# A minibinder against a DUF6950 protein, change by change

Our target is a DUF6950 domain-containing protein from Paracoccaceae: MSSAEIDALKAHWRSSRFEWGGANCALSVCDYVRDRTGVDPAAPWRGAYSDEDSARAILDAHGGLLGLFRYGMEQAGFPEGEAIAGRPVVARVFGVEAAGVCAGPRQIFRTERGVLEMRAEVLGAWIV

We start from this 90-residue minibinder: MSYFARKLLRMAKRIKKLAEEGKIEEAKKELIKFQKEVGIGPSYMYEEIFINSDKALKDFLKVFEGDEVSEELMKVELSPEEEKKDEALQ

Folding the sequences together gives this model.
Amino acid sequence: MSSAEIDALKAHWRSSRFEWGGANCALSVCDYVRDRTGVDPAAPWRGAYSDEDSARAILDAHGGLLGLFRYGMEQAGFPEGEAIAGRPVVARVFGVEAAGVCAGPRQIFRTERGVLEMRAEVLGAWIV
Amino acid sequence: MSYFARKLLRMAKRIKKLAEEGKIEEAKKELIKFQKEVGIGPSYMYEEIFINSDKALKDFLKVFEGDEVSEELMKVELSPEEEKKDEALQ
């Protein structure tokens, strides 16, 4: 994936509305995957929650965000692989599992304020 | 650099200082505030950090290992709405 395509994703996340819920970073990554591939890895759980408590229940049922992504990616047919630019990741950000996209040595994350780009421990990455 | 990014870097330096001074519980409280300021997830994700605050502090200190806390480690690109608010504070 080129640096221009990464910049376009960042611009999209920066300019588009951040939706309510902790799954917003997760759904933003799944939207990105769906837009690229036509297959939505969030299909098993998209729309299955409407508040913090129901979102937490889904995460707990799958052992956290990493487990939820592994389940969704497996159902969508995306194998786990190396973190390379353009690949979706789940990374650890200060003790929190967060969904993002690999931009090389740094990962990018959609946040409530825009985009955060930082080095983070990648816990899982998928070939999409 | 945005005012928000400078605020985050200042908070990171304070957390490191508190931890270096042995003020671990104060460092943990500041780390929770830092995570909320970053805005990467909703409050339920911060509940996990709260439960695992020792691990979260260790992970934080590992990210900012060494003396330099800089934009090279962490870059913030604000939404247009947030950019307007941020520019007003500069």
């Amino acid at each position: 994936m080129s640096s221009a395509e990464i910049d376009a994703l960042k611009a999209h996340w920066r300019s588009s509305r951040f939706e309510w819920g902790g799954a917003n970073c997760a759904l933003s990554v799944c939207d990105y995957v769906r837009d690229r591939t036509g297959v939505d890895p969030a299909a098993p759980w998209r729309g299955a929650y409407s508040d913090e408590d129901s979102a937490r229940a889904i995460l707990d049922a799958h052992g956290g965000l990493l487990g939820l992504f592994r389940y969704g990616m497996e159902q969508a047919g995306f194998p786990e692989g190396e973190a390379i630019a353009g690949r979706p990741v789940v990374a650890r950000v200060f003790g929190v599992e967060a969904a993002g996209v690999c931009a090389g040595p740094r990962q990018i994350f959609r946040t409530e304020r825009g985009v955060l780009e930082m080095r983070a421990e990648v816990l899982g990455a998928w070939i999409v | 650099m945005s005012y928000f990014a400078r605020k985050l870097l200042r908070m990171a330096k304070r957390i490191k200082k508190l931890a270096e001074e042995g003020k671990i519980e104060e460092a943990k409280k500041e780390l929770i505030k830092f995570q909320k300021e970053v805005g990467i997830g909703p409050s339920y994700m911060y509940e996990e950090i709260f439960i695992n605050s020792d691990k979260a502090l260790k992970d934080f200190l590992k990210v900012f290992e060494g003396d330099e806390v800089s934009e090279e480690l962490m870059k913030v690109e604000l939404s247009p709405e947030e950019e307007k608010k941020d520019e007003a504070l500069q």

The site spans target strands bearing Arg92, Val93, Val96 and Thr111, loops bearing Phe94, Glu112 and Arg113, and helices bearing Lys10, Arg14 and Glu52. Every structure and outcome here is computed, and none is measured. Each candidate is built on the best design so far and compared with it, and its changes stay only if it improves on that design.

## The binder's tail and outlying contacts

What E72A, K75I, L78A and E82W do to predicted binding is reduce it. The binder's Glu82 starts out salt-bridged to target Arg113, with Leu78 against the same arginine, and neither replacement keeps that contact. Position 72 also loses its backbone hydrogen bond to target Arg106. Ile75 now leans on target Glu117 and Ala78 bonds to Arg14, apparently without making up the difference.

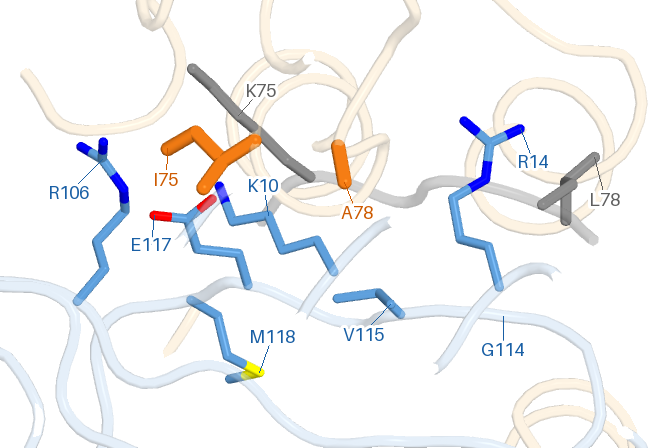
K75I and L78A near target Arg14, Arg106 and Glu117, with old side chains gray, new ones orange and target residues blue. Here and below, any dashes link polar atoms that lie close in one sampled model; only those that persist from model to model count as bonds in the text.

Consider G41R with S79E: probably looser than the best design so far, by prediction. On the binder, Arg41 gains a salt bridge to target Glu112, and Glu79 adds packing on target Arg113 while keeping the backbone bond. That sounds attractive, but binder Phe64 leaves target Phe94, which may outweigh those gains.

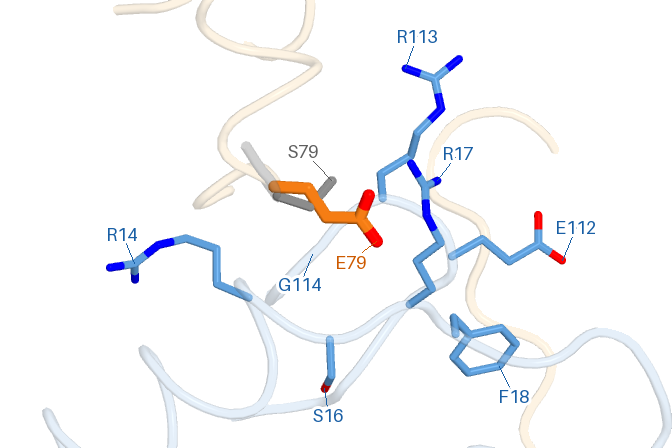
S79E beside target Arg14, Glu112 and Arg113.

With L78H and E82K, the binder's modelled hold loosens. Its His78 only grazes target Arg113, where leucine rested firmly, and Lys82 puts a positive charge where a salt bridge was. Charge mismatch is a plausible cause, though binder Phe64 again loses target Phe94.

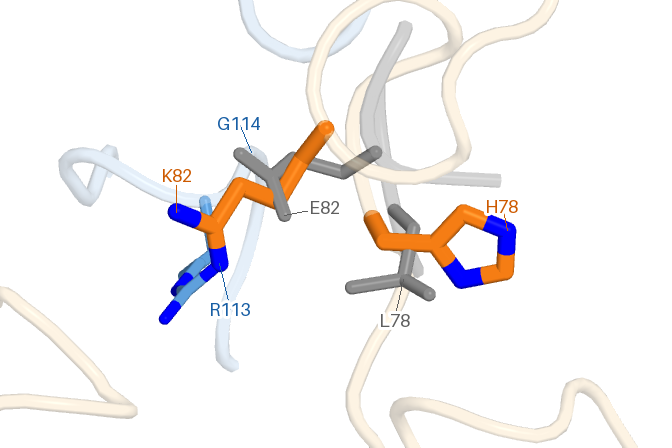
L78H and E82K beside target Arg113 and Gly114.

With I49F and E72R, the binder may well bind just as before, the prediction says. Its Phe49 gives up isoleucine's contact with target Val96, so that contact looks dispensable. Arg72 keeps the hydrogen bond to target Arg106, which runs through the binder's backbone and can survive a charge reversal.

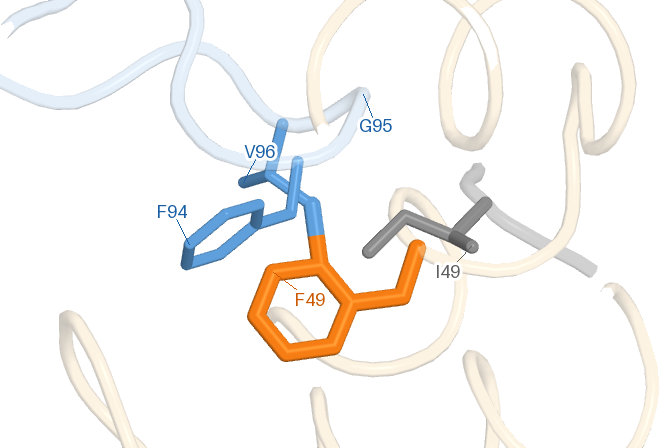
I49F near target Phe94, Gly95 and Val96.

With F4E, G39I, M74F and E77Q, computed affinity seems lower. The binder's Glu4 gains a salt bridge to target Arg113, and Phe74 packs much as methionine did. But Gln77 loses the salt bridge to target Lys10, and Ile39 loses glycine's backbone bond to target Glu112. Either loss could be responsible.

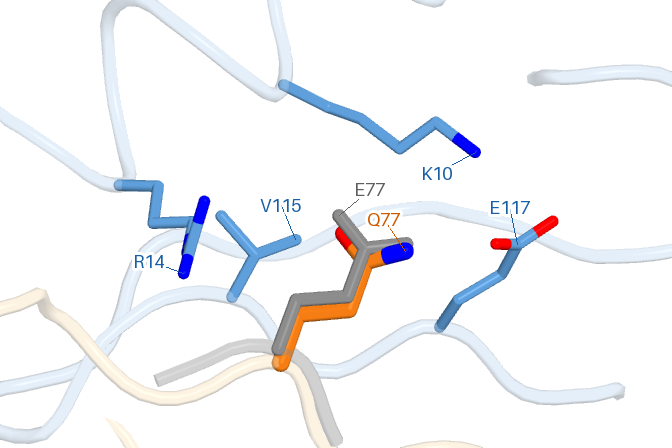
E77Q among target Lys10, Arg14, Val115 and Glu117.

What P42S and K75Q do to predicted binding is essentially nothing. The binder's Ser42 merely brushes target Gly22, which proline lay against. Gln75 removes a positive charge near target Arg106 and keeps the backbone bond to Glu117. Either both effects are small or they cancel.

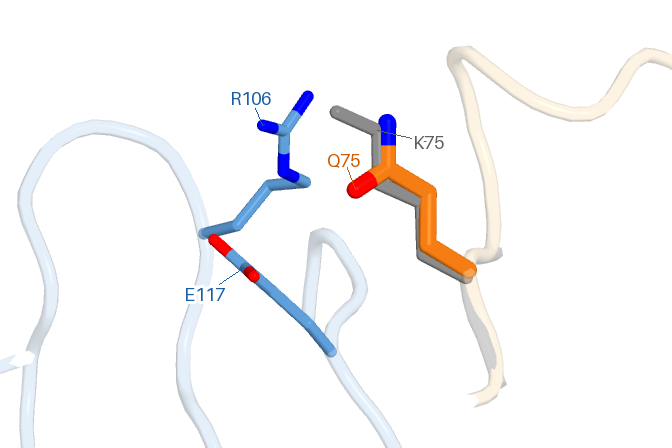
K75Q beside target Arg106 and Glu117.

Now F4D, L73G, K75E and E77M: probably a looser complex, as modelled. The binder's Glu75 pairs with target Arg106 but also sits near the like-charged Glu117. Met77 trades the salt bridge with target Lys10 for packing on Arg14, and Asp4 loses target Arg113. The whole pose shifts, so blame is hard to place.

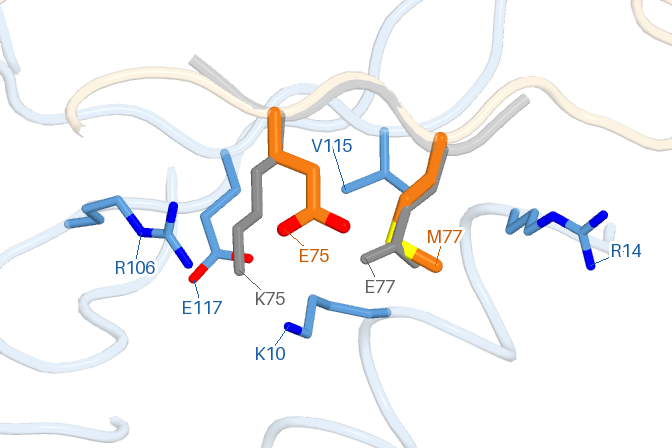
E77M and K75E near target Lys10, Arg14, Arg106 and Glu117.

## Around target Arg92, Phe94 and the Thr111 strand

With F4D and D59I, the predicted hold loosens sharply. The binder's Phe4 had rested on target Arg113, and its Asp59 had paired with target Arg92, whose charge isoleucine cannot complement. No reliable pose emerges, so we cannot read the new contacts.

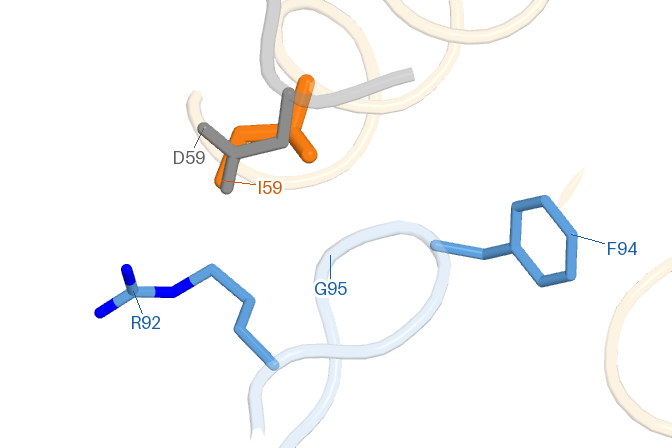
D59I near target Arg92, Phe94 and Gly95.

With L31A and S79N, the binder is expected to bind more avidly, and we carry both changes forward. Its Asn79 keeps serine's backbone bond to target Arg113, packs against that residue, and adds a hydrogen bond to the backbone of Glu112. An amide suits such an exposed loop backbone. Position 31 makes no lasting contact either way, but an indirect contribution is possible, since binder Gln35 gains a bond to target Val93.

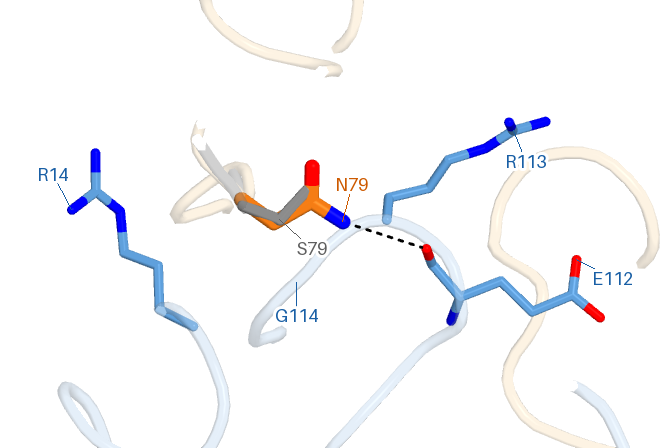
S79N beside target Arg14, Glu112 and Arg113.

With Q35L and V76F, modelled affinity appears higher, and this becomes the best design so far. The binder's Leu35 exchanges glutamine's hydrogen bonds to the target backbone for nonpolar contact with Phe94, while staying on Val96. Where binder Val76 hardly reached the target, Phe76 spreads across Thr111 and the stretch from Arg113 to Leu116. Binder Val38 also settles onto target Thr111. Better burial of nonpolar surface is the likely reason, with the credit shared.

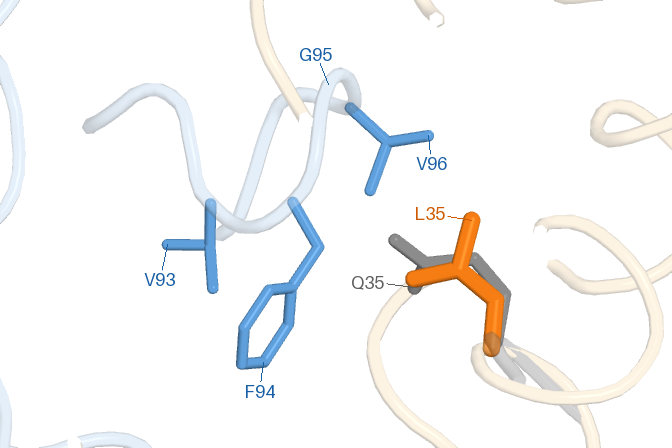
Q35L against target Val93, Phe94 and Val96.

I40V and K75S do essentially nothing to computed binding, so we leave them behind. The binder's shorter Val40 keeps target Val93 and Thr111 but no longer reaches Ala98 or Phe109, and Ser75 loses the backbone bond to target Glu117. A new salt bridge from binder Glu68 to target Arg119 may compensate.

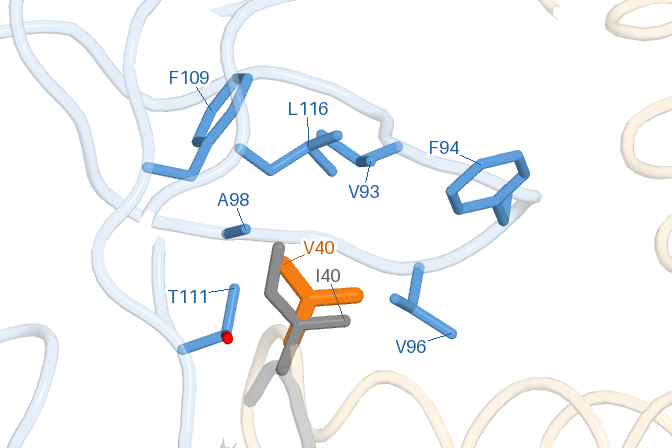
I40V among target Val93, Ala98, Phe109 and Thr111.

Take L35I with G39H: probably looser than the best design so far, in the prediction. The binder's Ile35, branched closer to the backbone, keeps target Phe94 but loses Val96. His39 hydrogen-bonds to target Glu112, yet glycine's backbone-to-backbone bond disappears, and neighbouring Val38 comes off target Thr111. This turn may need glycine's flexibility.

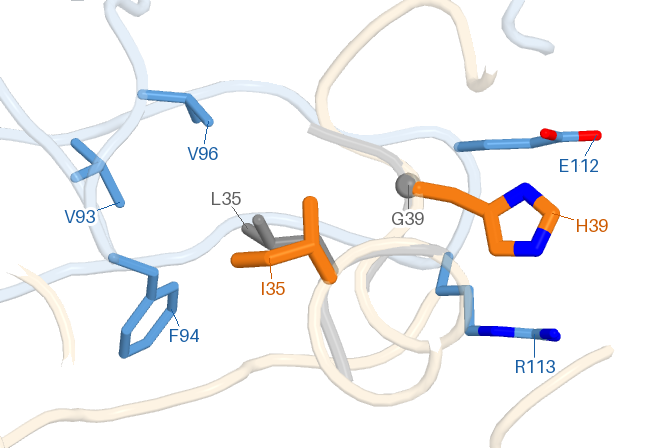
G39H and L35I near target Phe94, Val96 and Glu112.

With E48K, D59E, F60Y and F76W, the modelled hold loosens greatly. The binder loses salt bridges from position 48 to target Arg56 and from position 59 to target Arg92, even though Glu59 remains acidic. Tyr60 stays on target Phe94, while the bulkier Trp76 loses target Gly114 and Val115. These losses may add up.

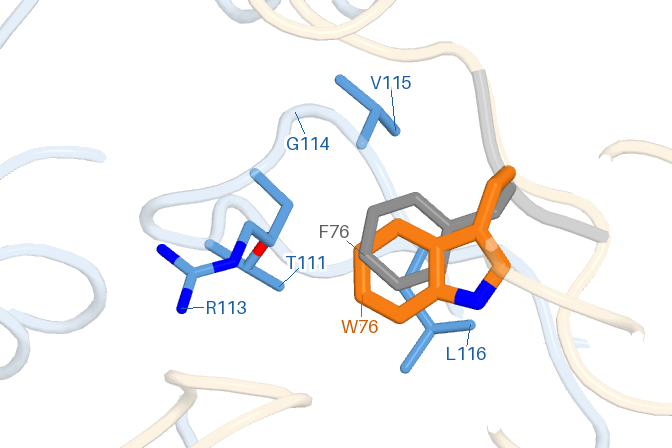
F76W over target Thr111, Arg113, Gly114, Val115 and Leu116.

## Side chains around the rim

With K36E, D59Y, K75E and E82P, the binder is predicted to bind far less avidly. Its position 36 stays marginal, and Tyr59 touches target Arg92 without a salt bridge. Glu75 loses the backbone bond to target Glu117 and brings a like charge beside it. Pro82 abandons target Arg113, and proline may also disturb its own helix.

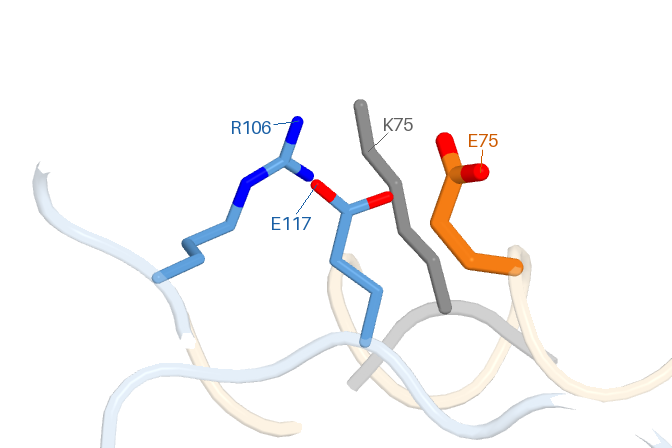
K75E beside target Arg106 and Glu117.

With E37W and A56G, predicted affinity seems lower. The binder's Trp37 keeps the backbone bond to target Arg113, and position 56 still only skims target Gly95. Binder Phe76 slips off target Val115, but the contacts explain little. Glycine may destabilize its helix, or the missing acid near the arginine may matter.

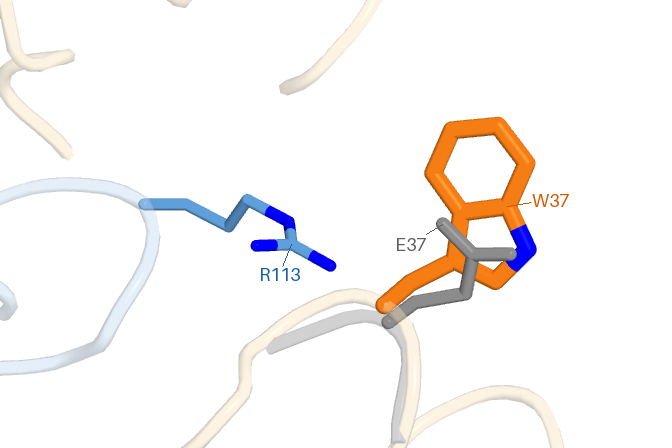
E37W beside target Arg113.

What F34L, E48N, F76W and E83A do to modelled binding is reduce it. The binder's Leu34 still meets target Phe94, while Trp76 again misses target Gly114. Asn48 and Ala83 give up salt bridges to target Arg56 and Arg14, and uncoupling those arginines is a plausible cost.

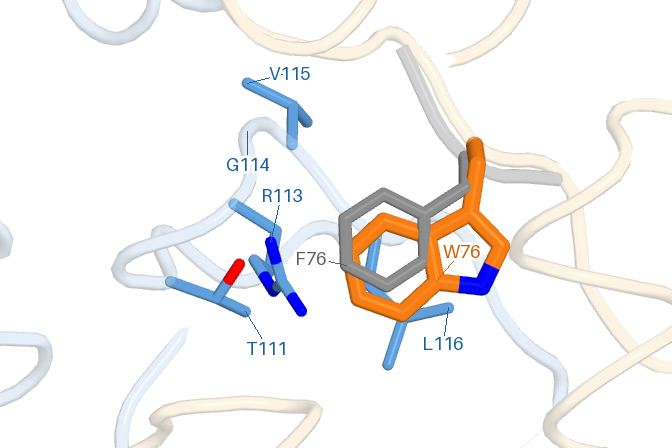
F76W against target Thr111, Arg113, Val115 and Leu116.

Consider F34Y, L57V, F60L and N79T: probably looser, as computed. The binder's Tyr34 and Leu60 both remain on target Phe94, and position 57 stays off the interface. Thr79 keeps the backbone bond to target Arg113 but leans on Arg14, losing asparagine's bond to Glu112. That fits a useful role for the amide, without isolating it.

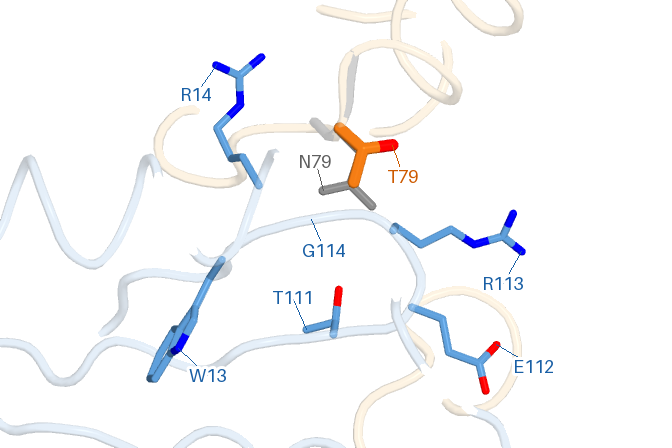
N79T among target Arg14, Glu112 and Arg113.

With N52D, K55E, K58E and D59Q, the predicted hold tightens, and we keep all four changes. The binder's Gln59 rests on target Arg92 without aspartate's salt bridge, so that bridge is evidently not essential. Asp52, Glu55 and Glu58 make no steady contacts, but replacing Lys55 removes a positive charge near that arginine. Binder Lys75 no longer sits near target Arg106, and Glu68 pairs with target Arg119. Reduced repulsion is a reasonable inference.

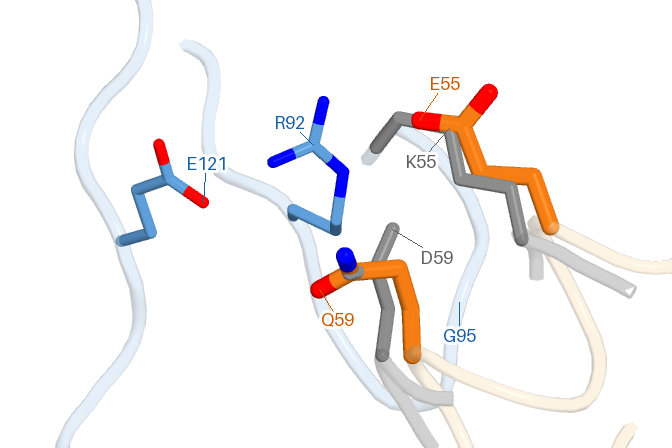
D59Q and K55E near target Arg92, Gly95 and Glu121.

## What this target wants

That candidate is the best overall. It carries L31A, Q35L, N52D, K55E, K58E, D59Q, V76F and S79N, and its predicted binding is far better than at the start, with a confidently modelled interface.

Here is its sequence: MSYFARKLLRMAKRIKKLAEEGKIEEAKKEAIKFLKEVGIGPSYMYEEIFIDSDEALEQFLKVFEGDEVSEELMKFELNPEEEKKDEALQ

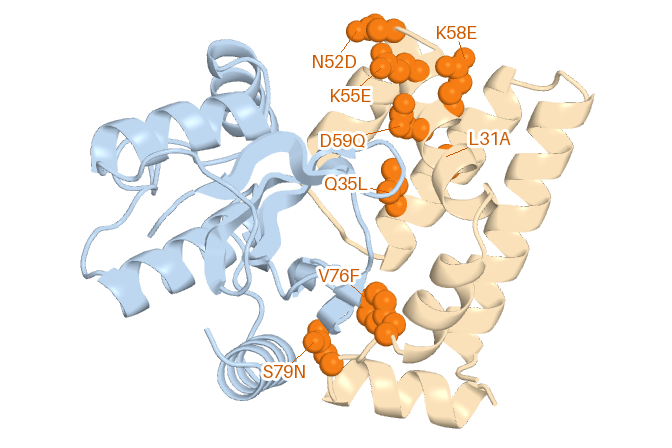
The whole final complex, with the target pale blue, the binder pale orange and side chains that differ from the start as orange spheres.

The predictions favor a nonpolar centre. Binder Phe34, Leu35, Phe60 and Phe64 gather around target Phe94, Ile40 lies on Val93 and Thr111, and Phe76 covers the stretch around Gly114. They also favor glycine at binder position 39 and asparagine at 79, both bonding to the backbone of target Glu112.

Around that centre, they favor binder acids facing target bases: Glu77 for Lys10, Glu83 for Arg14, Glu37 and Glu82 for Arg113, and Glu68 for Arg106 and Arg119. Near target Arg92, glutamine at binder position 59 works in the model when the nearby lysines become acids. Binder positions 42, 49 and 72 look more forgiving.

What the predictions suggest avoiding in the binder is a side chain at 39, tryptophan at 76, isoleucine or tyrosine at 59, an acid at 75 beside target Glu117, and loss of the acids at 77 and 82. Since every candidate combines changes, these preferences remain inferences about individual positions.